Engineering an antibody Fv against a bacterial Holliday junction resolvase

The starting design was an antibody Fv that sat across a short stretch of a bacterial Holliday junction resolvase and its neighbouring strands. All structures and outcomes described here were computed, and none was measured.

Target sequence: MSGKRSRTKGAVGQTAVKNMLLDRDWRVAQLTAGVKSEDILAIDPSGKEWSVEVKNCASILPAHKKQAMEQAEKRGRPWMLVSKLSGTSSWVVQRQGVLPDIWR

Starting design: VH: EVQLVESGGGLVQPGGSLRLSCAASGFTFSKYWIHWVRQAPGKGLEWVASIRSARGSIYYADSVKGRFTISADTSKNTAYLQMNSLRAEDTAVYYCARDNVRHEIEYWGQGTLVTVSS VL: DIQMTQSPSSLSASVGDRVTITCRASQSIYNFLAWYQQKPGKAPKLLIYSATSLQSGVPSRFSGSRSGTDFTLTISSLQPEDFATYYCQQNRSNVYTFGQGTKVEIK

Folding the sequences together gives this model.
């Protein structure tokens, strides 16, 4: 039960972030099944590609940012970490550089 | 049922102006992209402009920038294409269309004919 | 802008034939590619979205595939109602572009 609920919570979190991106004129590229990759490959309204990692956890840790940076570096893209603290309704966005104006 | 109905097409002289309307129903108007796509007689499809009212997002094809203005009135569920400085090459059937959440054009109107001729 | 080069511009085929239409993007567009069918005097109809996904209500004889920047629409067994013009369209960019179209005619 915990494994199924944990997988469902992770999938719901990624879906929520994808919807927030789509609502802001971003594109979300389809990732190849079975290939280890970033959680989300996103394209901002200017056409710039971002490696997005999604976390839903009790606290935002330095290791979460390091993982996001490493995943993006492997792919030659800027990184973004979108986090939700458990028990809150807010998402926290950390990223490389400046986000496009439309996200703001 | 999603419906898109274009109107306002007609005959106009070069240099003239025309305003097209796209009356929409069956969906939350402000949340979806509305597109204008045109097709000259015997030619292929050309995307012209798009608008999404929820975020105030607007984009134009280079061929119409500065001459055409897309707008919307969300209280009337209607999108508009104001076409100024019309040229013969603007002669086409103009379709209104709505995309899905993946930015794929899914619903199309019947089209309205614009003829630019001396 | 992202250019879409579609080929052939026209083809002649018989009912029952396997038909293949190709489209090449000028840069990577991932799966941001759609296929449309248009019959004379009618608005286009979405057939395939996300390069390979069949739109609801579209017969299973239609399929889409991708190899890098090359995209293919296949009709496995052509039917009389399939004689139409077909367009690819990229939606990776907020500035959309269509291929030039492929007219499928009766032989």

Binder residues carry H: or L: for the heavy or light chain, and target residues have no prefix. Numbering runs sequentially along each chain.

The heavy chain faced an acidic patch at the end of a helix. H:R52 formed salt bridges with D23 and D25, H:R55 paired with D23, and H:W33 rested against D25. The light chain covered the strands, with L:Y30 and L:F32 lying over A29 and I43, and L:R92 reaching E49. Between these regions, the target's R27 made hydrogen bonds to the light chain's CDR3 loop. This design served as the initial lead.

The binder was first altered by the swaps L:F32V and L:S93G. Its predicted grip on the target was thereby loosened. Phenylalanine had covered R27, V28, A29 and I43, whereas the short valine reached only A29. Glycine kept the backbone hydrogen bond to R27 but may have made the loop more flexible. Either swap could have been responsible.

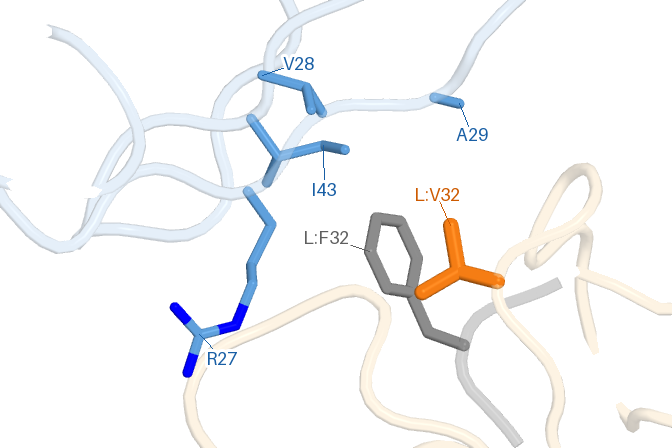
L:F32V beside target R27, V28, A29 and I43, with the old side chain gray, the new one orange and the target's residues blue. Here and below, any dashes link polar atoms that lie close in one sampled model; the text counts only contacts that most of the models share.

As a result of L:F32Y and L:Y96F, predicted affinity fell. The added hydroxyl at L:32 bonded to the backbone of V28 and A29, but the ring left I43. At L:96, a marginal contact with R27 disappeared. A hydroxyl must shed water to enter an interface, and the new bonds may not have repaid that cost.

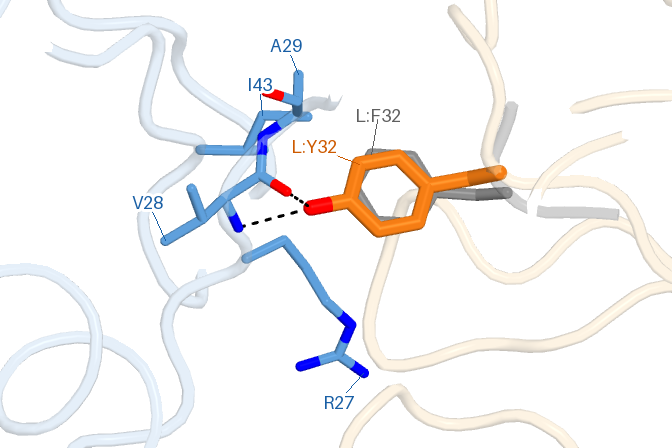
L:F32Y with target R27, V28, A29 and I43.

In the next design, L:N91Y and L:N94R left predicted binding about the same. L:91 bonded to R27 through its backbone, which tyrosine could do equally well. Arginine at L:94 gave up the hydrogen bond to R27 and brought a like charge near it, but gained packing on P45 and a bond to the D25 backbone. These effects may have cancelled, and the starting design remained the current lead.

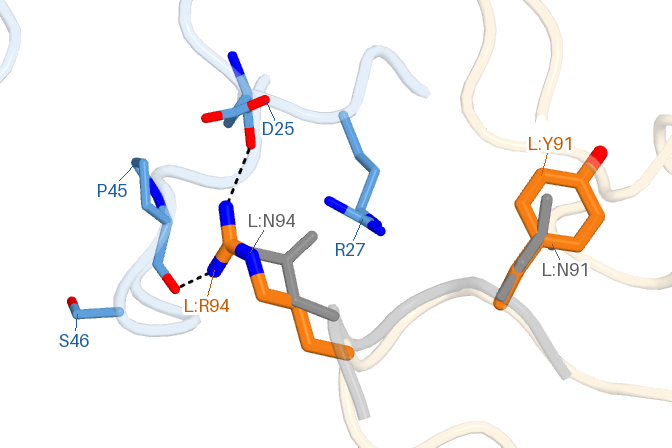
L:N94R and L:N91Y near target D25, R27, P45 and S46.

The binder was then altered by H:I34M and L:F32L. Its modelled grip was thereby tightened, and this design became the current lead. H:34 made no lasting contact before or after. Leucine at L:32 touched only A29, as valine had, so packing at that position did not explain the gain. H:H103 now bonded to and rested on L22, which may reflect a better seating of the heavy chain.

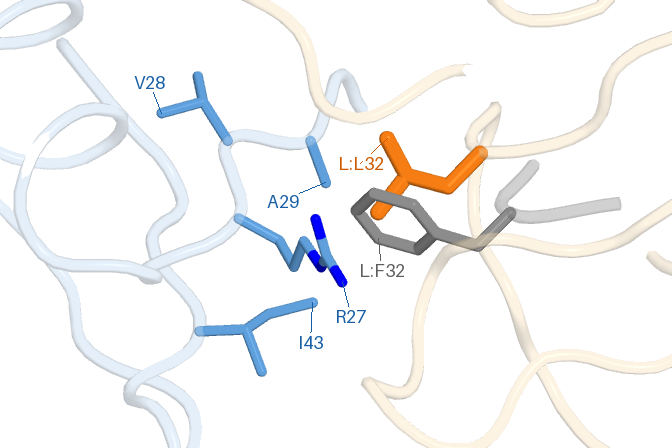
L:F32L alongside target R27, V28, A29 and I43.

As a result of L:N31S and L:L32Y, predicted affinity dropped sharply. Asparagine had lain against Q30 and bonded to its backbone, while the shorter serine scarcely reached it. Tyrosine again bonded to the V28 and A29 backbone, and H:H103 lost its packing on L22 and its bond to W26. Tyrosine at L:32 had now accompanied both a plain and a large setback, suggesting a poor fit, though it was never tried alone.

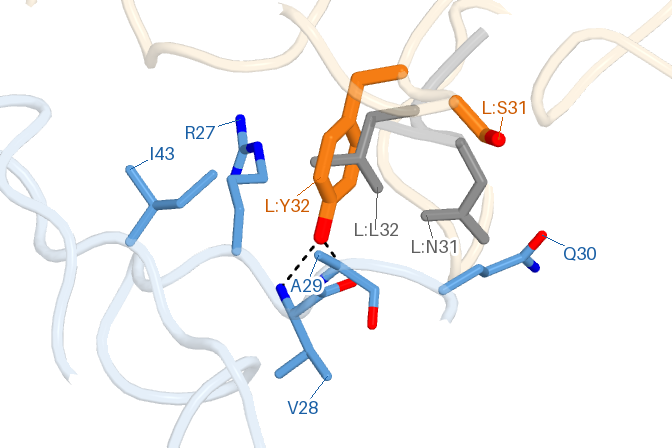
L:L32Y and L:N31S with target R27, V28, A29, Q30 and I43.

In the following design, L:Y30K, L:L32P and L:N91S greatly reduced predicted binding. The complex could not be modelled reliably, so the new contacts were unknown. L:Y30 had covered A29, L31, L41 and I43 and bonded to E49. Removing that ring while putting a backbone-restricting proline nearby may have disrupted the light chain's CDR1 loop.

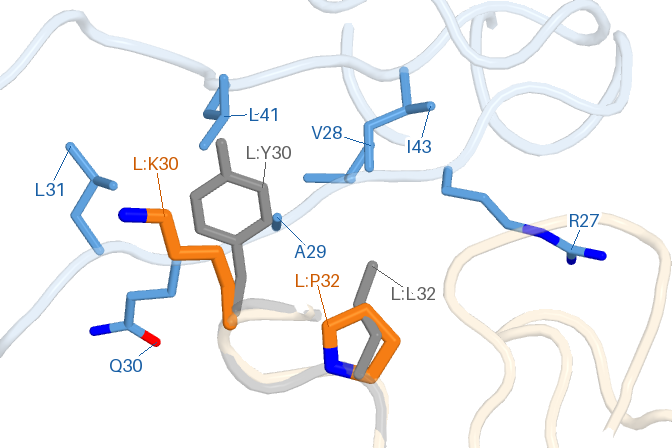
L:Y30K and L:L32P laid onto the earlier design's pose, near target R27 to L31, L41 and I43.

The current lead was next altered by H:W33F, L:N31D and L:R92K. Its predicted grip was thereby tightened, and all three swaps were carried forward. Phenylalanine still rested on D25, and aspartate kept asparagine's contacts with Q30. Lysine retained the I43 packing and E49 salt bridge, though not the bond to the G47 backbone. The gain may have come indirectly, since H:Y59 and L:N94 now bonded to D25 and the L:S93 backbone regained R27.

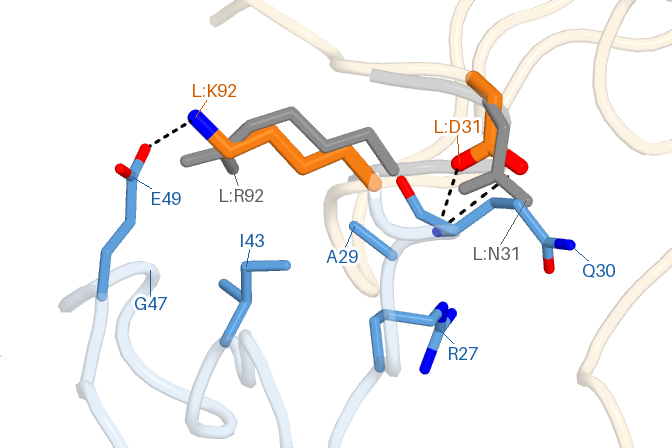
L:R92K and L:N31D among target R27, A29, Q30, I43, G47 and E49.

As a result of H:R102G and L:K92R, predicted affinity was neither gained nor lost, and the current lead stood. H:R102 had only grazed L22 and R27, so glycine removed little. Arginine at L:92 restored the G47 bond with no evident benefit. Either long, positive side chain seemed able to lie along I43 and reach E49.

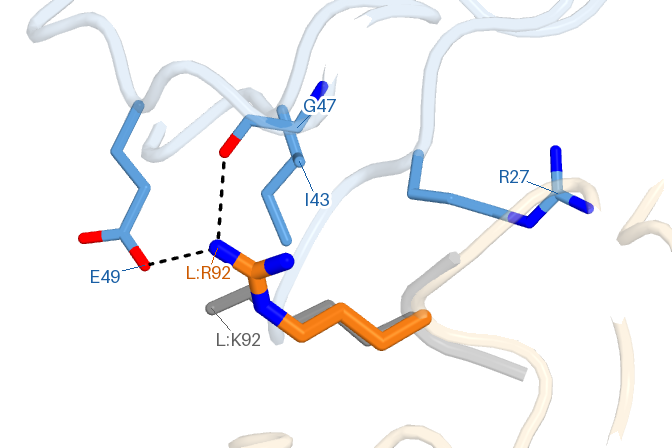
L:K92R with target R27, I43, G47 and E49.

In another design, H:R52K and L:K92N reduced predicted binding. Arginine's broad charged group had engaged both D23 and D25, whereas lysine kept the D25 salt bridge and a bond to the D23 backbone. The short, neutral asparagine lost E49 and most of its contact with I43. Both swaps removed a charge pairing, a likely cause of the decline.

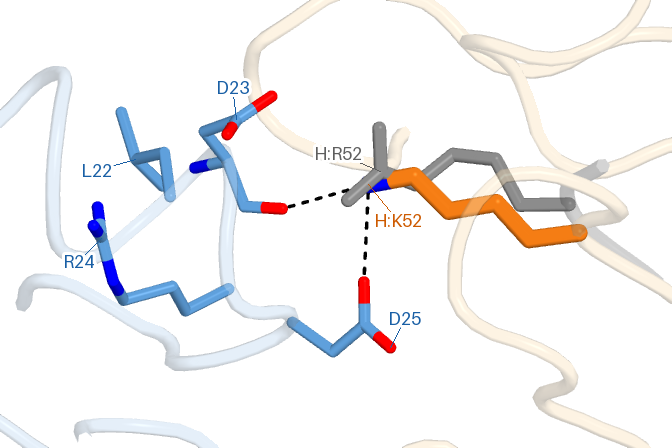
H:R52K facing target L22, D23, R24 and D25.

The binder was altered by L:N91Y, L:K92R and L:N94T. Its expected grip was kept much as it was, and the swaps were not retained. The L:91 backbone still held R27, and arginine still paired with E49. Threonine exchanged hydrogen bonds to D25 and R27 for packing on P45, suggesting that those bonds were replaceable.

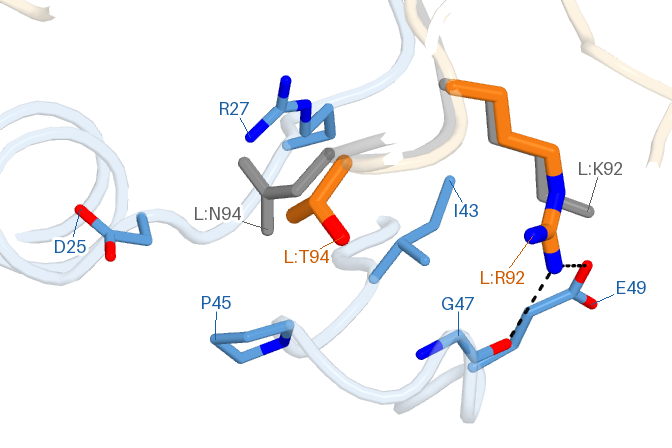
L:K92R and L:N94T near target D25, R27, I43, P45, G47 and E49.

As a result of H:R52H and L:N91D, computed affinity declined. Histidine, shorter and mostly uncharged, kept none of arginine's contacts with D23 and D25. Aspartate preserved the L:91 backbone bond to R27, although the bond from L:S93 disappeared. As with lysine at H:52, a weaker hold on the acidic patch was a plausible cause.

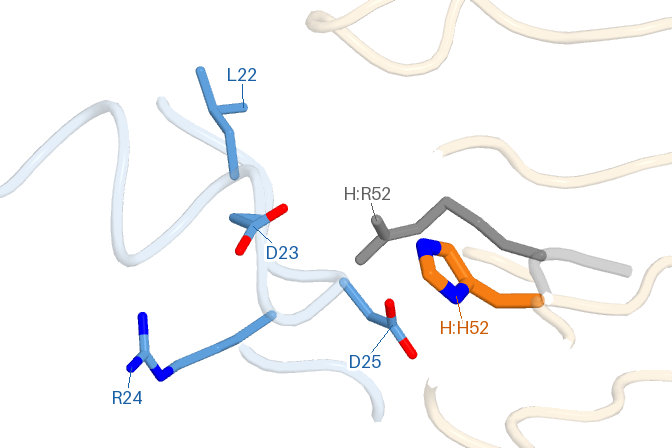
H:R52H opposite target L22, D23, R24 and D25.

In the next design, L:Y30R and L:N91Y boosted predicted binding, making it the current lead. Arginine kept tyrosine's packing on A29 and L41 and replaced the hydrogen bond to E49 with a salt bridge, at the price of approaching the positive R77. L:Y91 kept the usual backbone bond to R27. Because L:N91Y had appeared earlier in designs that made no headway, the new salt bridge was the likelier contributor, though it was not isolated.

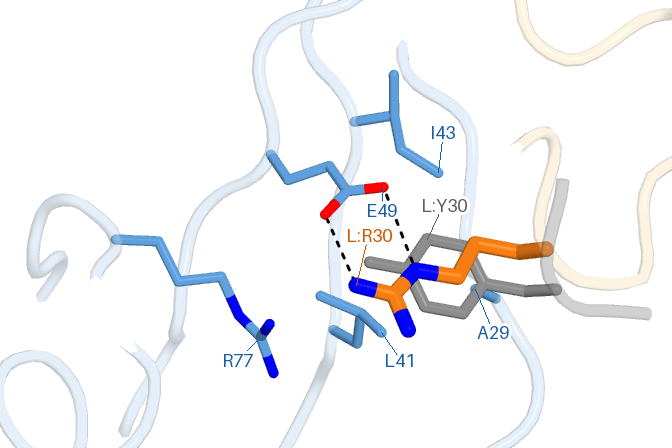
L:Y30R among target A29, L41, I43, E49 and R77.

This lead was altered by L:Y91D, L:S93F and L:Y96K. Its predicted grip was thereby loosened. Aspartate added a salt bridge to R27, but phenylalanine gave up the L:93 backbone bond to that residue and leaned on G47. Lysine replaced the hydrogen bond that L:Y96 now made to R27 with a like charge. Disturbing the surroundings of R27 may have cost more than the salt bridge supplied.

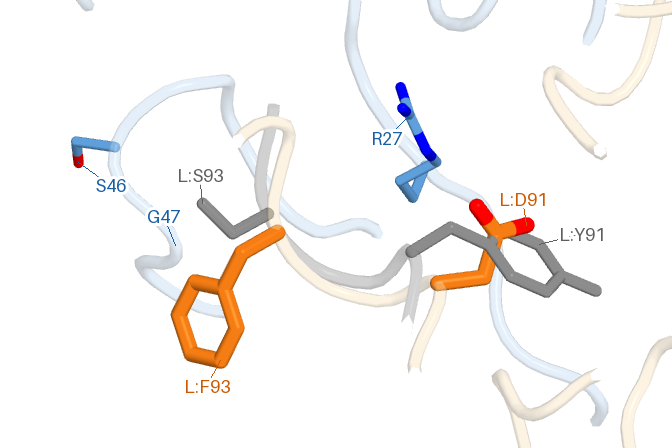
L:Y91D and L:S93F with target R27, S46 and G47.

As a result of H:V101T and L:Y96D, predicted affinity decreased. Threonine brushed L22 just as valine had. Aspartate might seem a natural partner for R27, yet it made no steady contact and the tyrosine's hydrogen bond was lost. It was probably too short, leaving a charge unpaired near the interface.

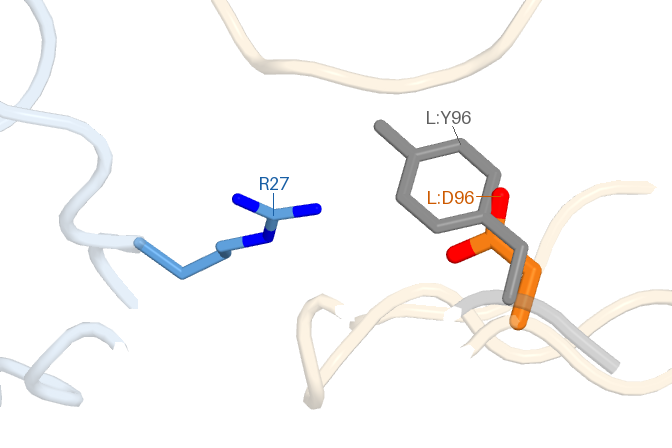
L:Y96D near target R27.

In a further design, H:S53A and L:N94P did not appreciably alter predicted binding, so the current lead stayed. H:53 had no steady contact in either form. Proline replaced hydrogen bonds to D25, R27 and P45 with packing on R27 and P45, while L:K92 lost its salt bridge to E49. The new packing may have compensated, or L:R30 may have made that bridge less important.

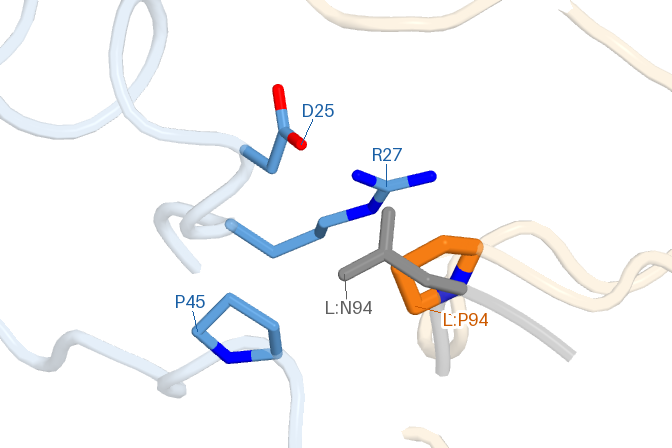
L:N94P beside target D25, R27 and P45.

The binder was also altered by L:N94S and L:Y96L. Its modelled grip was kept about as it was, and neither swap was retained. Serine preserved a bond to R27 and both packed and bonded with P45, while leucine only skimmed R27. The hydrogen bond from L:Y96 was thus apparently dispensable here, suggesting that the charges introduced earlier at L:96 carried a cost of their own.

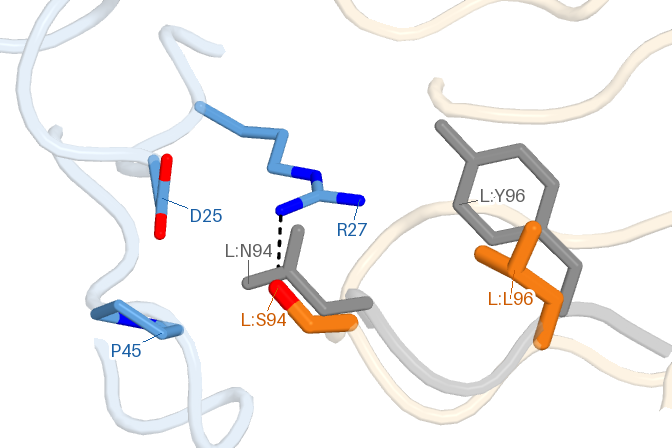
L:N94S and L:Y96L with target D25, R27 and P45.

The best design overall was the lead established by L:Y30R and L:N91Y, which also carried H:W33F, H:I34M, L:N31D, L:F32L and L:R92K. It was predicted to bind far better than the start, with a confidently modelled interface.

Final design: VH: EVQLVESGGGLVQPGGSLRLSCAASGFTFSKYFMHWVRQAPGKGLEWVASIRSARGSIYYADSVKGRFTISADTSKNTAYLQMNSLRAEDTAVYYCARDNVRHEIEYWGQGTLVTVSS VL: DIQMTQSPSSLSASVGDRVTITCRASQSIRDLLAWYQQKPGKAPKLLIYSATSLQSGVPSRFSGSRSGTDFTLTISSLQPEDFATYYCQQYKSNVYTFGQGTKVEIK

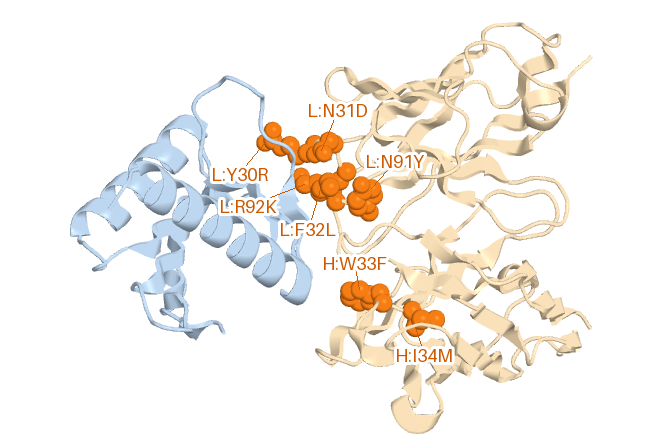
The whole final complex, with the target pale blue, the binder pale orange and side chains that differ from the start as orange spheres.

For this target, the predictions favored long, positive side chains at both acidic sites: arginine at H:52, supported by H:R55, for D23 and D25, and arginine at L:30 with lysine or arginine at L:92 for E49. The stems of the light-chain pair also covered A29, L41 and I43. Between these sites, R27 was held by the backbone of L:91 and L:93 and by neutral side chains nearby. The favored supporting residues were leucine at L:32, asparagine or aspartate at L:31 for Q30, and an aromatic ring at H:33 over D25, while L:94 accepted varied chemistry.

Since swaps always came in groups, the warnings are provisional. The predictions disfavored designs that replaced H:R52, shortened L:31 to serine, or put a short neutral residue at L:92. They also disfavored those with valine, tyrosine or proline at L:32, glycine or phenylalanine at L:93, aspartate at L:91, or either charge at L:96.